# Side-chain swaps in a minibinder against an SCP2 domain-containing protein

A surface rich in methionine is greasy and flexible, and it offers few directional interactions to hold a partner in register. That was the problem at this site on an SCP2 domain-containing protein from Gammaproteobacteria, for which variants of an 84-residue minibinder were ranked. All structures and outcomes here were computed, and none was checked by experiment.

Target sequence: MANPIIEKLQARFDTSAAQDMDDVFQFLFDDTDDYYLIVKNGNLDVKQGEHDDPSVTLSMSTDTLKGIMNGEVNGMTAFMTGKLKASGNVMLATKLTSLFPTT

Starting binder: SEEAREMEEHAEELEEKKKEVRKAGKEGSEKKIRETLRKVRKLLFRALQIQSDDKSISKQVNEFLDRGRELHKEAMRYIAEINQ

In the starting model, binder helix 2 laid Arg41 and Leu44 against target Met76 and Met80, and Leu48 against Met76, Val90 and Thr94. Binder helix 3 ran across target Met91, Val90, Phe79 and Met80. Each round was built on and compared with the current lead, initially the starting binder.

## Round 1: F45Y/L48N

All told, the F45Y/L48N variant was predicted to bind far more weakly. In helix 2, Phe45 had only grazed target Met76, whereas Leu48 had nestled among Met76, Val90 and Thr94. The variant could not be placed reliably. A polar amide probably suited that patch poorly, although the swaps were not separated.

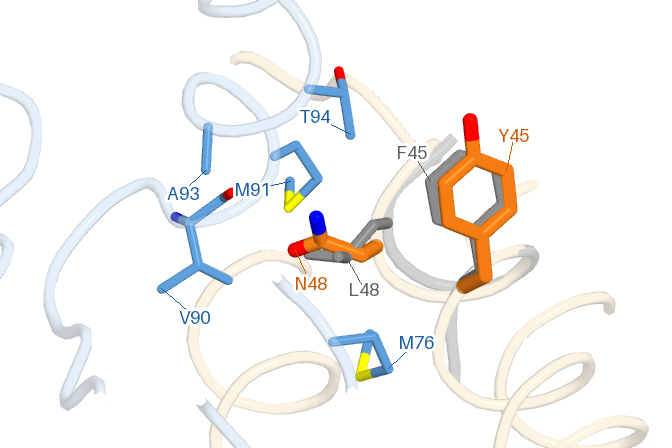
F45Y/L48N laid onto the earlier pose near target Met76, Val90 and Thr94, with old side chains gray, new ones orange and target residues blue. These views use one predicted model apiece and draw its polar contacts as dashes; the text counts only contacts that most of the models share.

## Round 2: I50V

With I50V in place, predicted binding was far weaker than for the current lead. Binder loop residue Ile50 had made only glancing contact with target Met91, and the variant's pose was uncertain. The contacts did not explain so large a cost for one carbon.

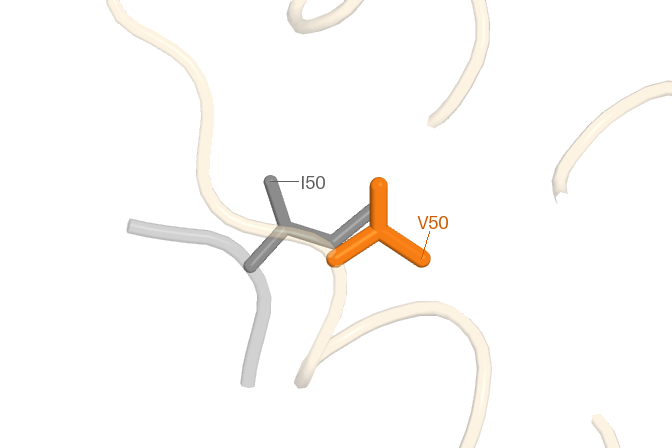
I50V, with no target residue near enough to be drawn.

## Round 3: R69M

R69M seemed to hurt modelled binding badly. From helix 3, Arg69 had lain against target Phe79 and Met80 and hydrogen-bonded to the backbone of Phe79 and Leu84. No dependable pose emerged with methionine, perhaps because its side chain cannot donate those bonds.

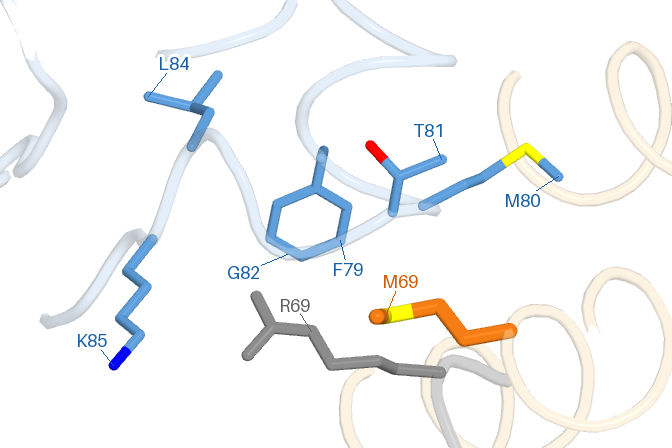
R69M beside target Phe79, Met80 and Leu84.

## Round 4: H72R

For H72R, the computed verdict was destabilizing for binding. His72 in helix 3 had rested on target Met80, and arginine kept that contact while also reaching Thr81. The contacts left the loss unexplained, though a compact ring may cost less to immobilize than a long, charged chain.

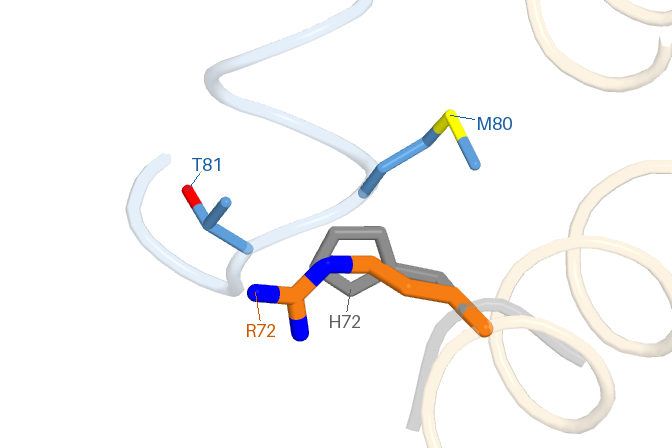
H72R with target Met80 and Thr81.

## Round 5: I57Y/D66Y

I57Y/D66Y was expected to lower affinity. Both helix 3 positions had been peripheral, with Ile57 brushing target Met91 and Asp66 brushing Phe79. The variant had no trustworthy pose, and neither tyrosine could be singled out. The starting binder remained the current lead.

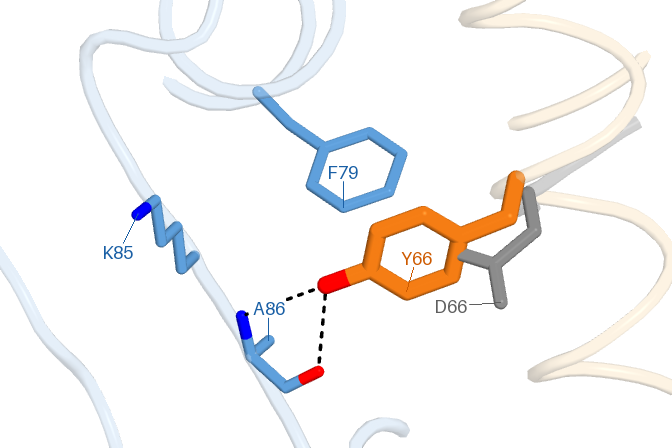
D66Y near target Phe79, Lys85 and Ala86.

## Round 6: S58Q/L65M

Overall, the S58Q/L65M variant was predicted to bind more strongly, and it became the current lead. In helix 3, Ser58 had met target Met91, whereas the longer Gln58 reached Asn89. Binder Met65 kept leucine's contact with target Phe79 but exchanged Val90 for Met76, and binder Asn62 also left Val90. This round alone could not apportion the gain.

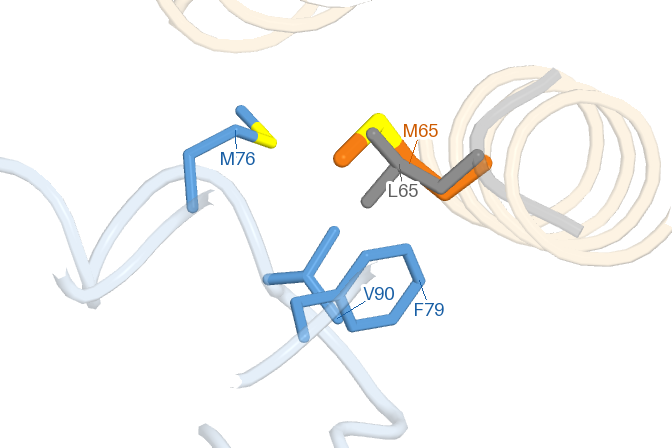
L65M among target Met76, Phe79 and Val90.

## Round 7: F45E

With F45E in place, modelled binding was stronger, and the swap was carried forward. Phe45 in helix 2 by now leaned on target Met76. Glutamate kept that contact, and binder Asn62 regained target Val90. The position may be an edge that suits a short aliphatic stem with a polar tip better than an aromatic ring.

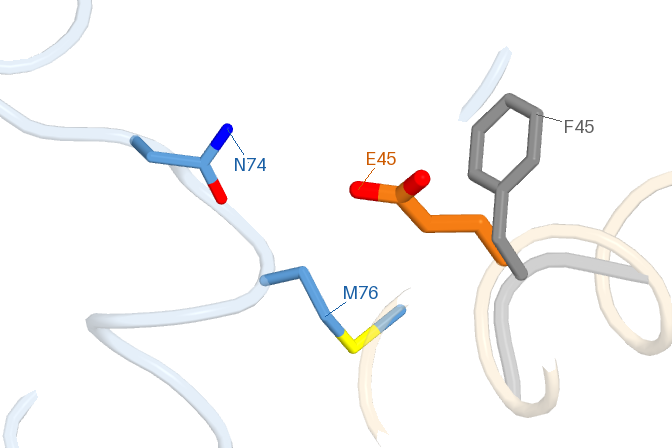
F45E next to target Asn74 and Met76.

## Round 8: Q51W/R69M

Q51W/R69M appeared to damage predicted binding severely. Binder loop residue Gln51 had skimmed target Met91, Thr94 and Lys95, while tryptophan pressed against Asn89, Val90 and Met91. Binder Met69 retained target Phe79 but lost Met80. Binder Leu48, Gln58 and Val61 also parted from target Thr94, Asn89 and Met91, respectively, so the indole may have displaced its neighbours. However, R69M alone had already been costly.

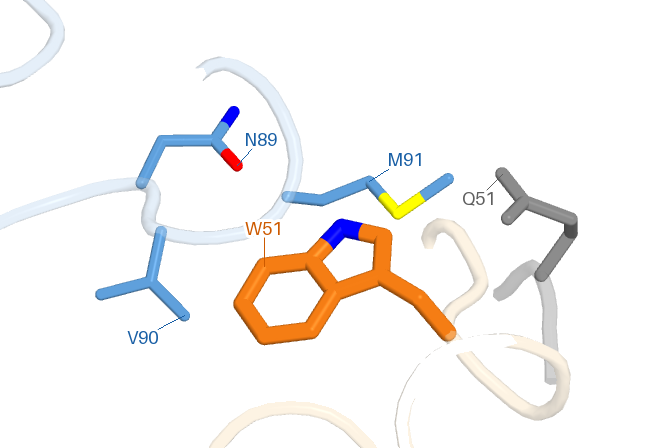
Q51W near target Asn89, Val90 and Met91, with the old binder laid onto the new pose.

## Round 9: L48F/S52L

The prediction classed L48F/S52L as strongly destabilizing for binding. Binder Leu48 had fitted against target Met76, Val90 and Thr94, while loop residue Ser52 had scarcely reached target Asn89 and Met91. No reliable complex resulted. A rigid ring may have overfilled the leucine's space, but S52L could also have contributed.

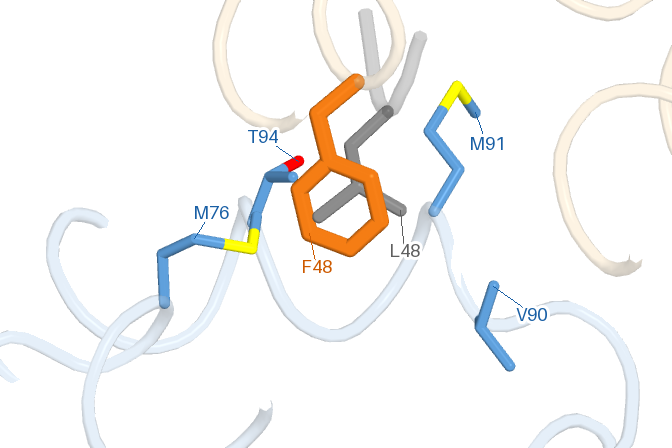
L48F facing target Met76, Val90, Met91 and Thr94.

## Round 10: D66H

D66H was expected to leave affinity about the same, and it was not retained. Aspartate and histidine alike only brushed target Phe79 from helix 3, which suggested that the negative charge there mattered little.

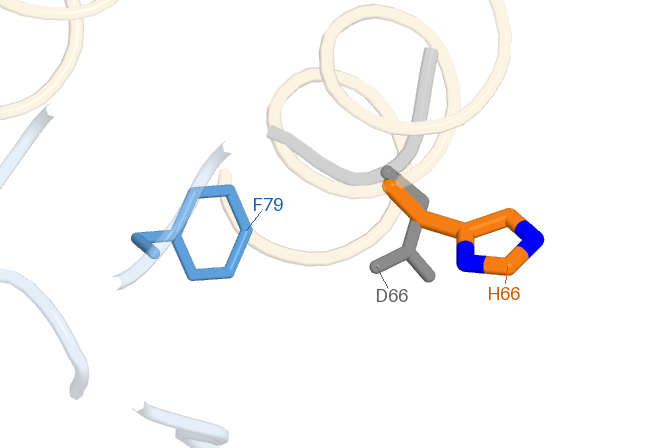
D66H alongside target Phe79.

## Round 11: L48A

On balance, the L48A variant was predicted to bind more weakly. Leucine had covered target Met76, Val90 and Thr94, whereas alanine hardly reached Met76, Met91 and Thr94. Binder Leu44 and Ile50 gained contacts with target Phe79 and Met91, respectively, and binder Arg69 recovered a backbone hydrogen bond to Phe79. These apparently did not repay the lost nonpolar volume.

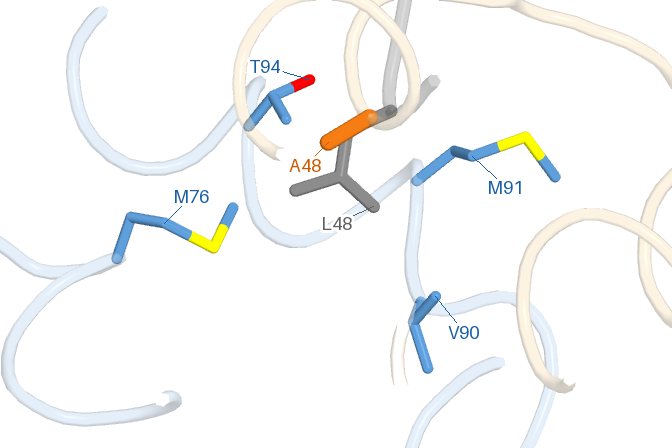
L48A opposite target Met76, Val90, Met91 and Thr94.

## Round 12: Q51W/Q58S

With Q51W/Q58S in place, computed binding was far weaker than for the current lead. Binder Trp51 found no lasting contact, losing even glutamine's faint ones. Shortening binder Gln58 gave up target Asn89 and left only a light touch on Met91. Either the unused bulk or the lost reach could have been responsible.

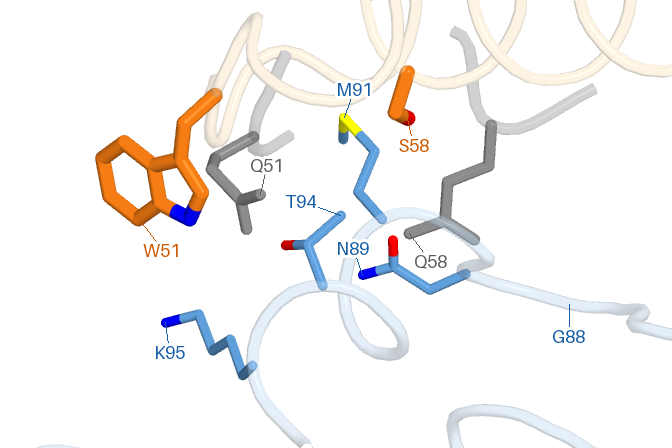
Q51W/Q58S around target Asn89, Met91, Thr94 and Lys95.

## Round 13: R41K/L44K

R41K/L44K seemed to hurt predicted binding greatly. Both helix 2 residues had covered target Met76 and Met80, and the variant's placement was unresolved. R41K conserved charge, while L44K introduced one against the methionines, making it the likelier cause on chemical grounds.

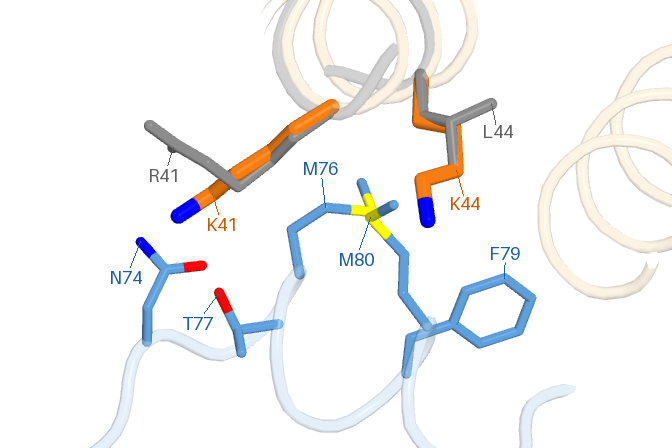
R41K/L44K laid onto the earlier pose near target Met76, Phe79 and Met80.

## Round 14: M65L

The computed verdict on M65L was stabilizing for binding, and this reversion became the current lead. Leucine in helix 3 kept target Phe79 and returned from Met76 to Val90, where its branched, less flexible chain probably fitted better. This pointed to S58Q as the source of the gain in round 6, although F45E had since changed the background.

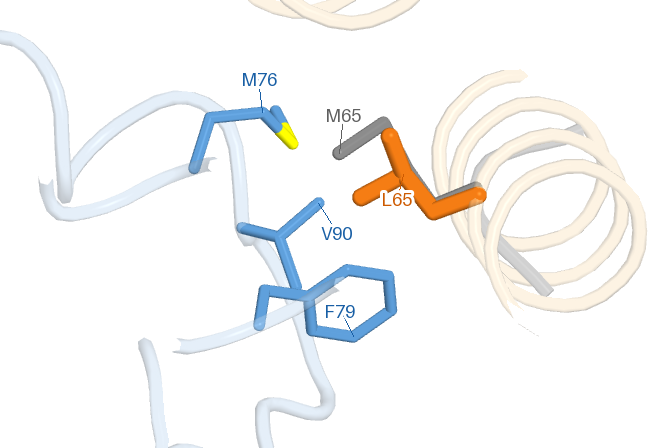
M65L among target Met76, Phe79 and Val90.

## Round 15: R38E/V61M

R38E/V61M was expected to raise affinity, and both swaps were carried forward. In helix 3, Val61 had contacted target Met91, and methionine extended to Val90 as well. Binder Leu48, Ile50 and Gln51 closed around target Met91, while Leu48 left Met76. Position 38 in helix 2 made no persistent contact in either form. Fuller nonpolar packing was a plausible explanation, but an effect of the charge reversal could not be excluded.

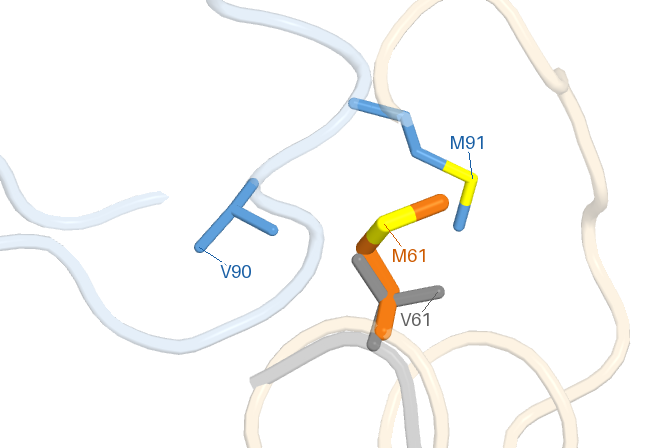
V61M with target Val90 and Met91.

## Round 16: R41P/I50N

All told, the R41P/I50N variant was predicted to bind far more weakly. Binder Pro41 still met target Met76 and Met80, but Asn50 in the loop largely withdrew from target Met91. Binder Gln51 gained target Lys95, while binder Glu45 lost a hydrogen bond it had been making to target Asn74. Proline may have distorted helix 2, and asparagine was probably a poor partner for methionine.

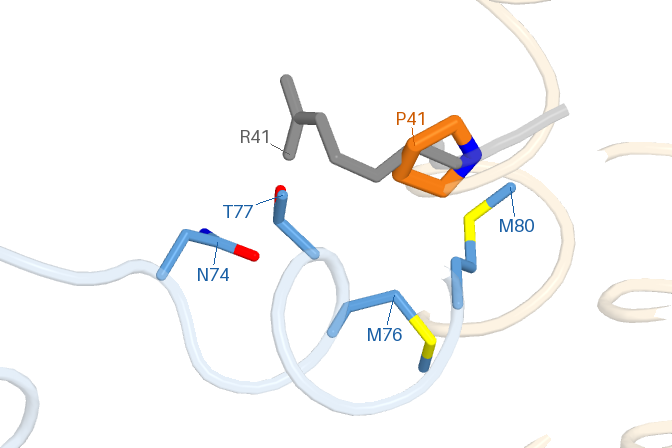
R41P near target Asn74, Met76 and Met80.

## Round 17: Q51D/L65W

With Q51D/L65W in place, modelled binding was far weaker. Binder Gln51 had lain against target Met91 and hydrogen-bonded to its backbone and to Thr94, whereas the shorter aspartate only grazed Met91. Binder Trp65 added target Met76 to Phe79 and Val90, and binder Leu48 regained Met76, but binder Arg69 lost Met80. Broken hydrogen bonds, crowding by the indole, or both could have accounted for the drop.

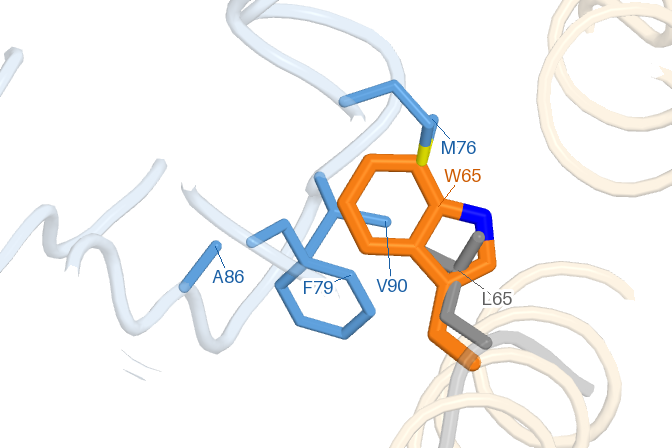
L65W facing target Met76, Phe79, Ala86 and Val90.

## Round 18: L44K

L44K alone appeared to damage predicted binding severely. Leucine in helix 2 had lain across target Met76 and Met80, and lysine yielded no credible pose. The likely cost was stripping water from a charge against a nonpolar surface, which could also have sufficed to explain round 13.

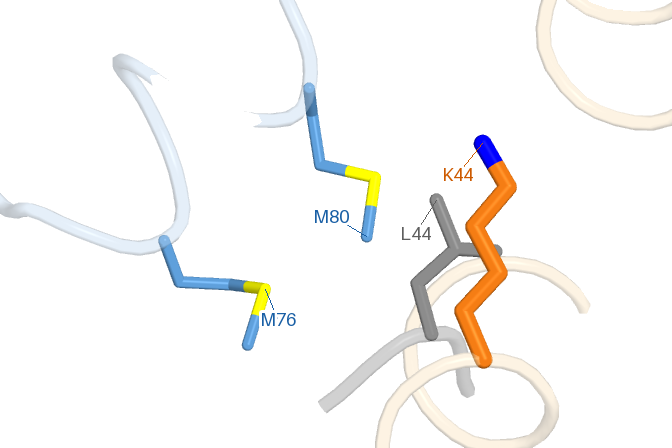
L44K beside target Met76 and Met80.

## The resulting design: R38E/F45E/S58Q/V61M

The lead from round 15 was the best overall. It ranked far above the starting binder, and its interface was predicted with confidence.

Final binder: SEEAREMEEHAEELEEKKKEVRKAGKEGSEKKIRETLEKVRKLLERALQIQSDDKSIQKQMNEFLDRGRELHKEAMRYIAEINQ

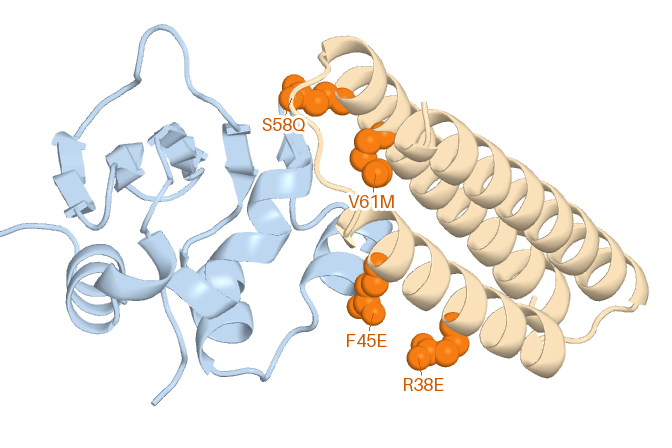
The whole final complex, with the target pale blue, the binder pale orange and side chains that differ from the start as orange spheres.

## What the target wanted from a binder

The predictions favored aliphatic side chains of moderate size at the centre of the interface. Binder Leu44 covered target Met76 and Met80, Leu48 and Met61 covered Val90 and Met91, Ile50 adjoined Met91, and Leu65 bridged Phe79 and Val90. Around target Met80, the binder kept Val40, Arg41, Arg69 and His72, and single swaps supported the last two. Arg69 no longer showed its backbone hydrogen bonds in the final model, so the basis of its advantage remained uncertain.

At the rim, the favored design used polar side chains with enough reach. Binder Glu45 hydrogen-bonded to target Asn74, Gln51 to Thr94 and the Met91 backbone, and Asn62 to the Gly88 backbone, while Gln58 lay against Asn89 and Met91. Binder position 66 tolerated histidine.

The predictions argued against lysine at binder position 44, smaller side chains at 48 and 50, methionine at 65 or 69, and arginine at 72. Large aromatics at 48, 51 and 65, tyrosines at 57 and 66, and proline at 41 also fared poorly, though they were tried only in paired swaps. Added contacts alone did not ensure better predicted binding, which seemed to depend on matching each side chain's size and polarity to its patch of the target.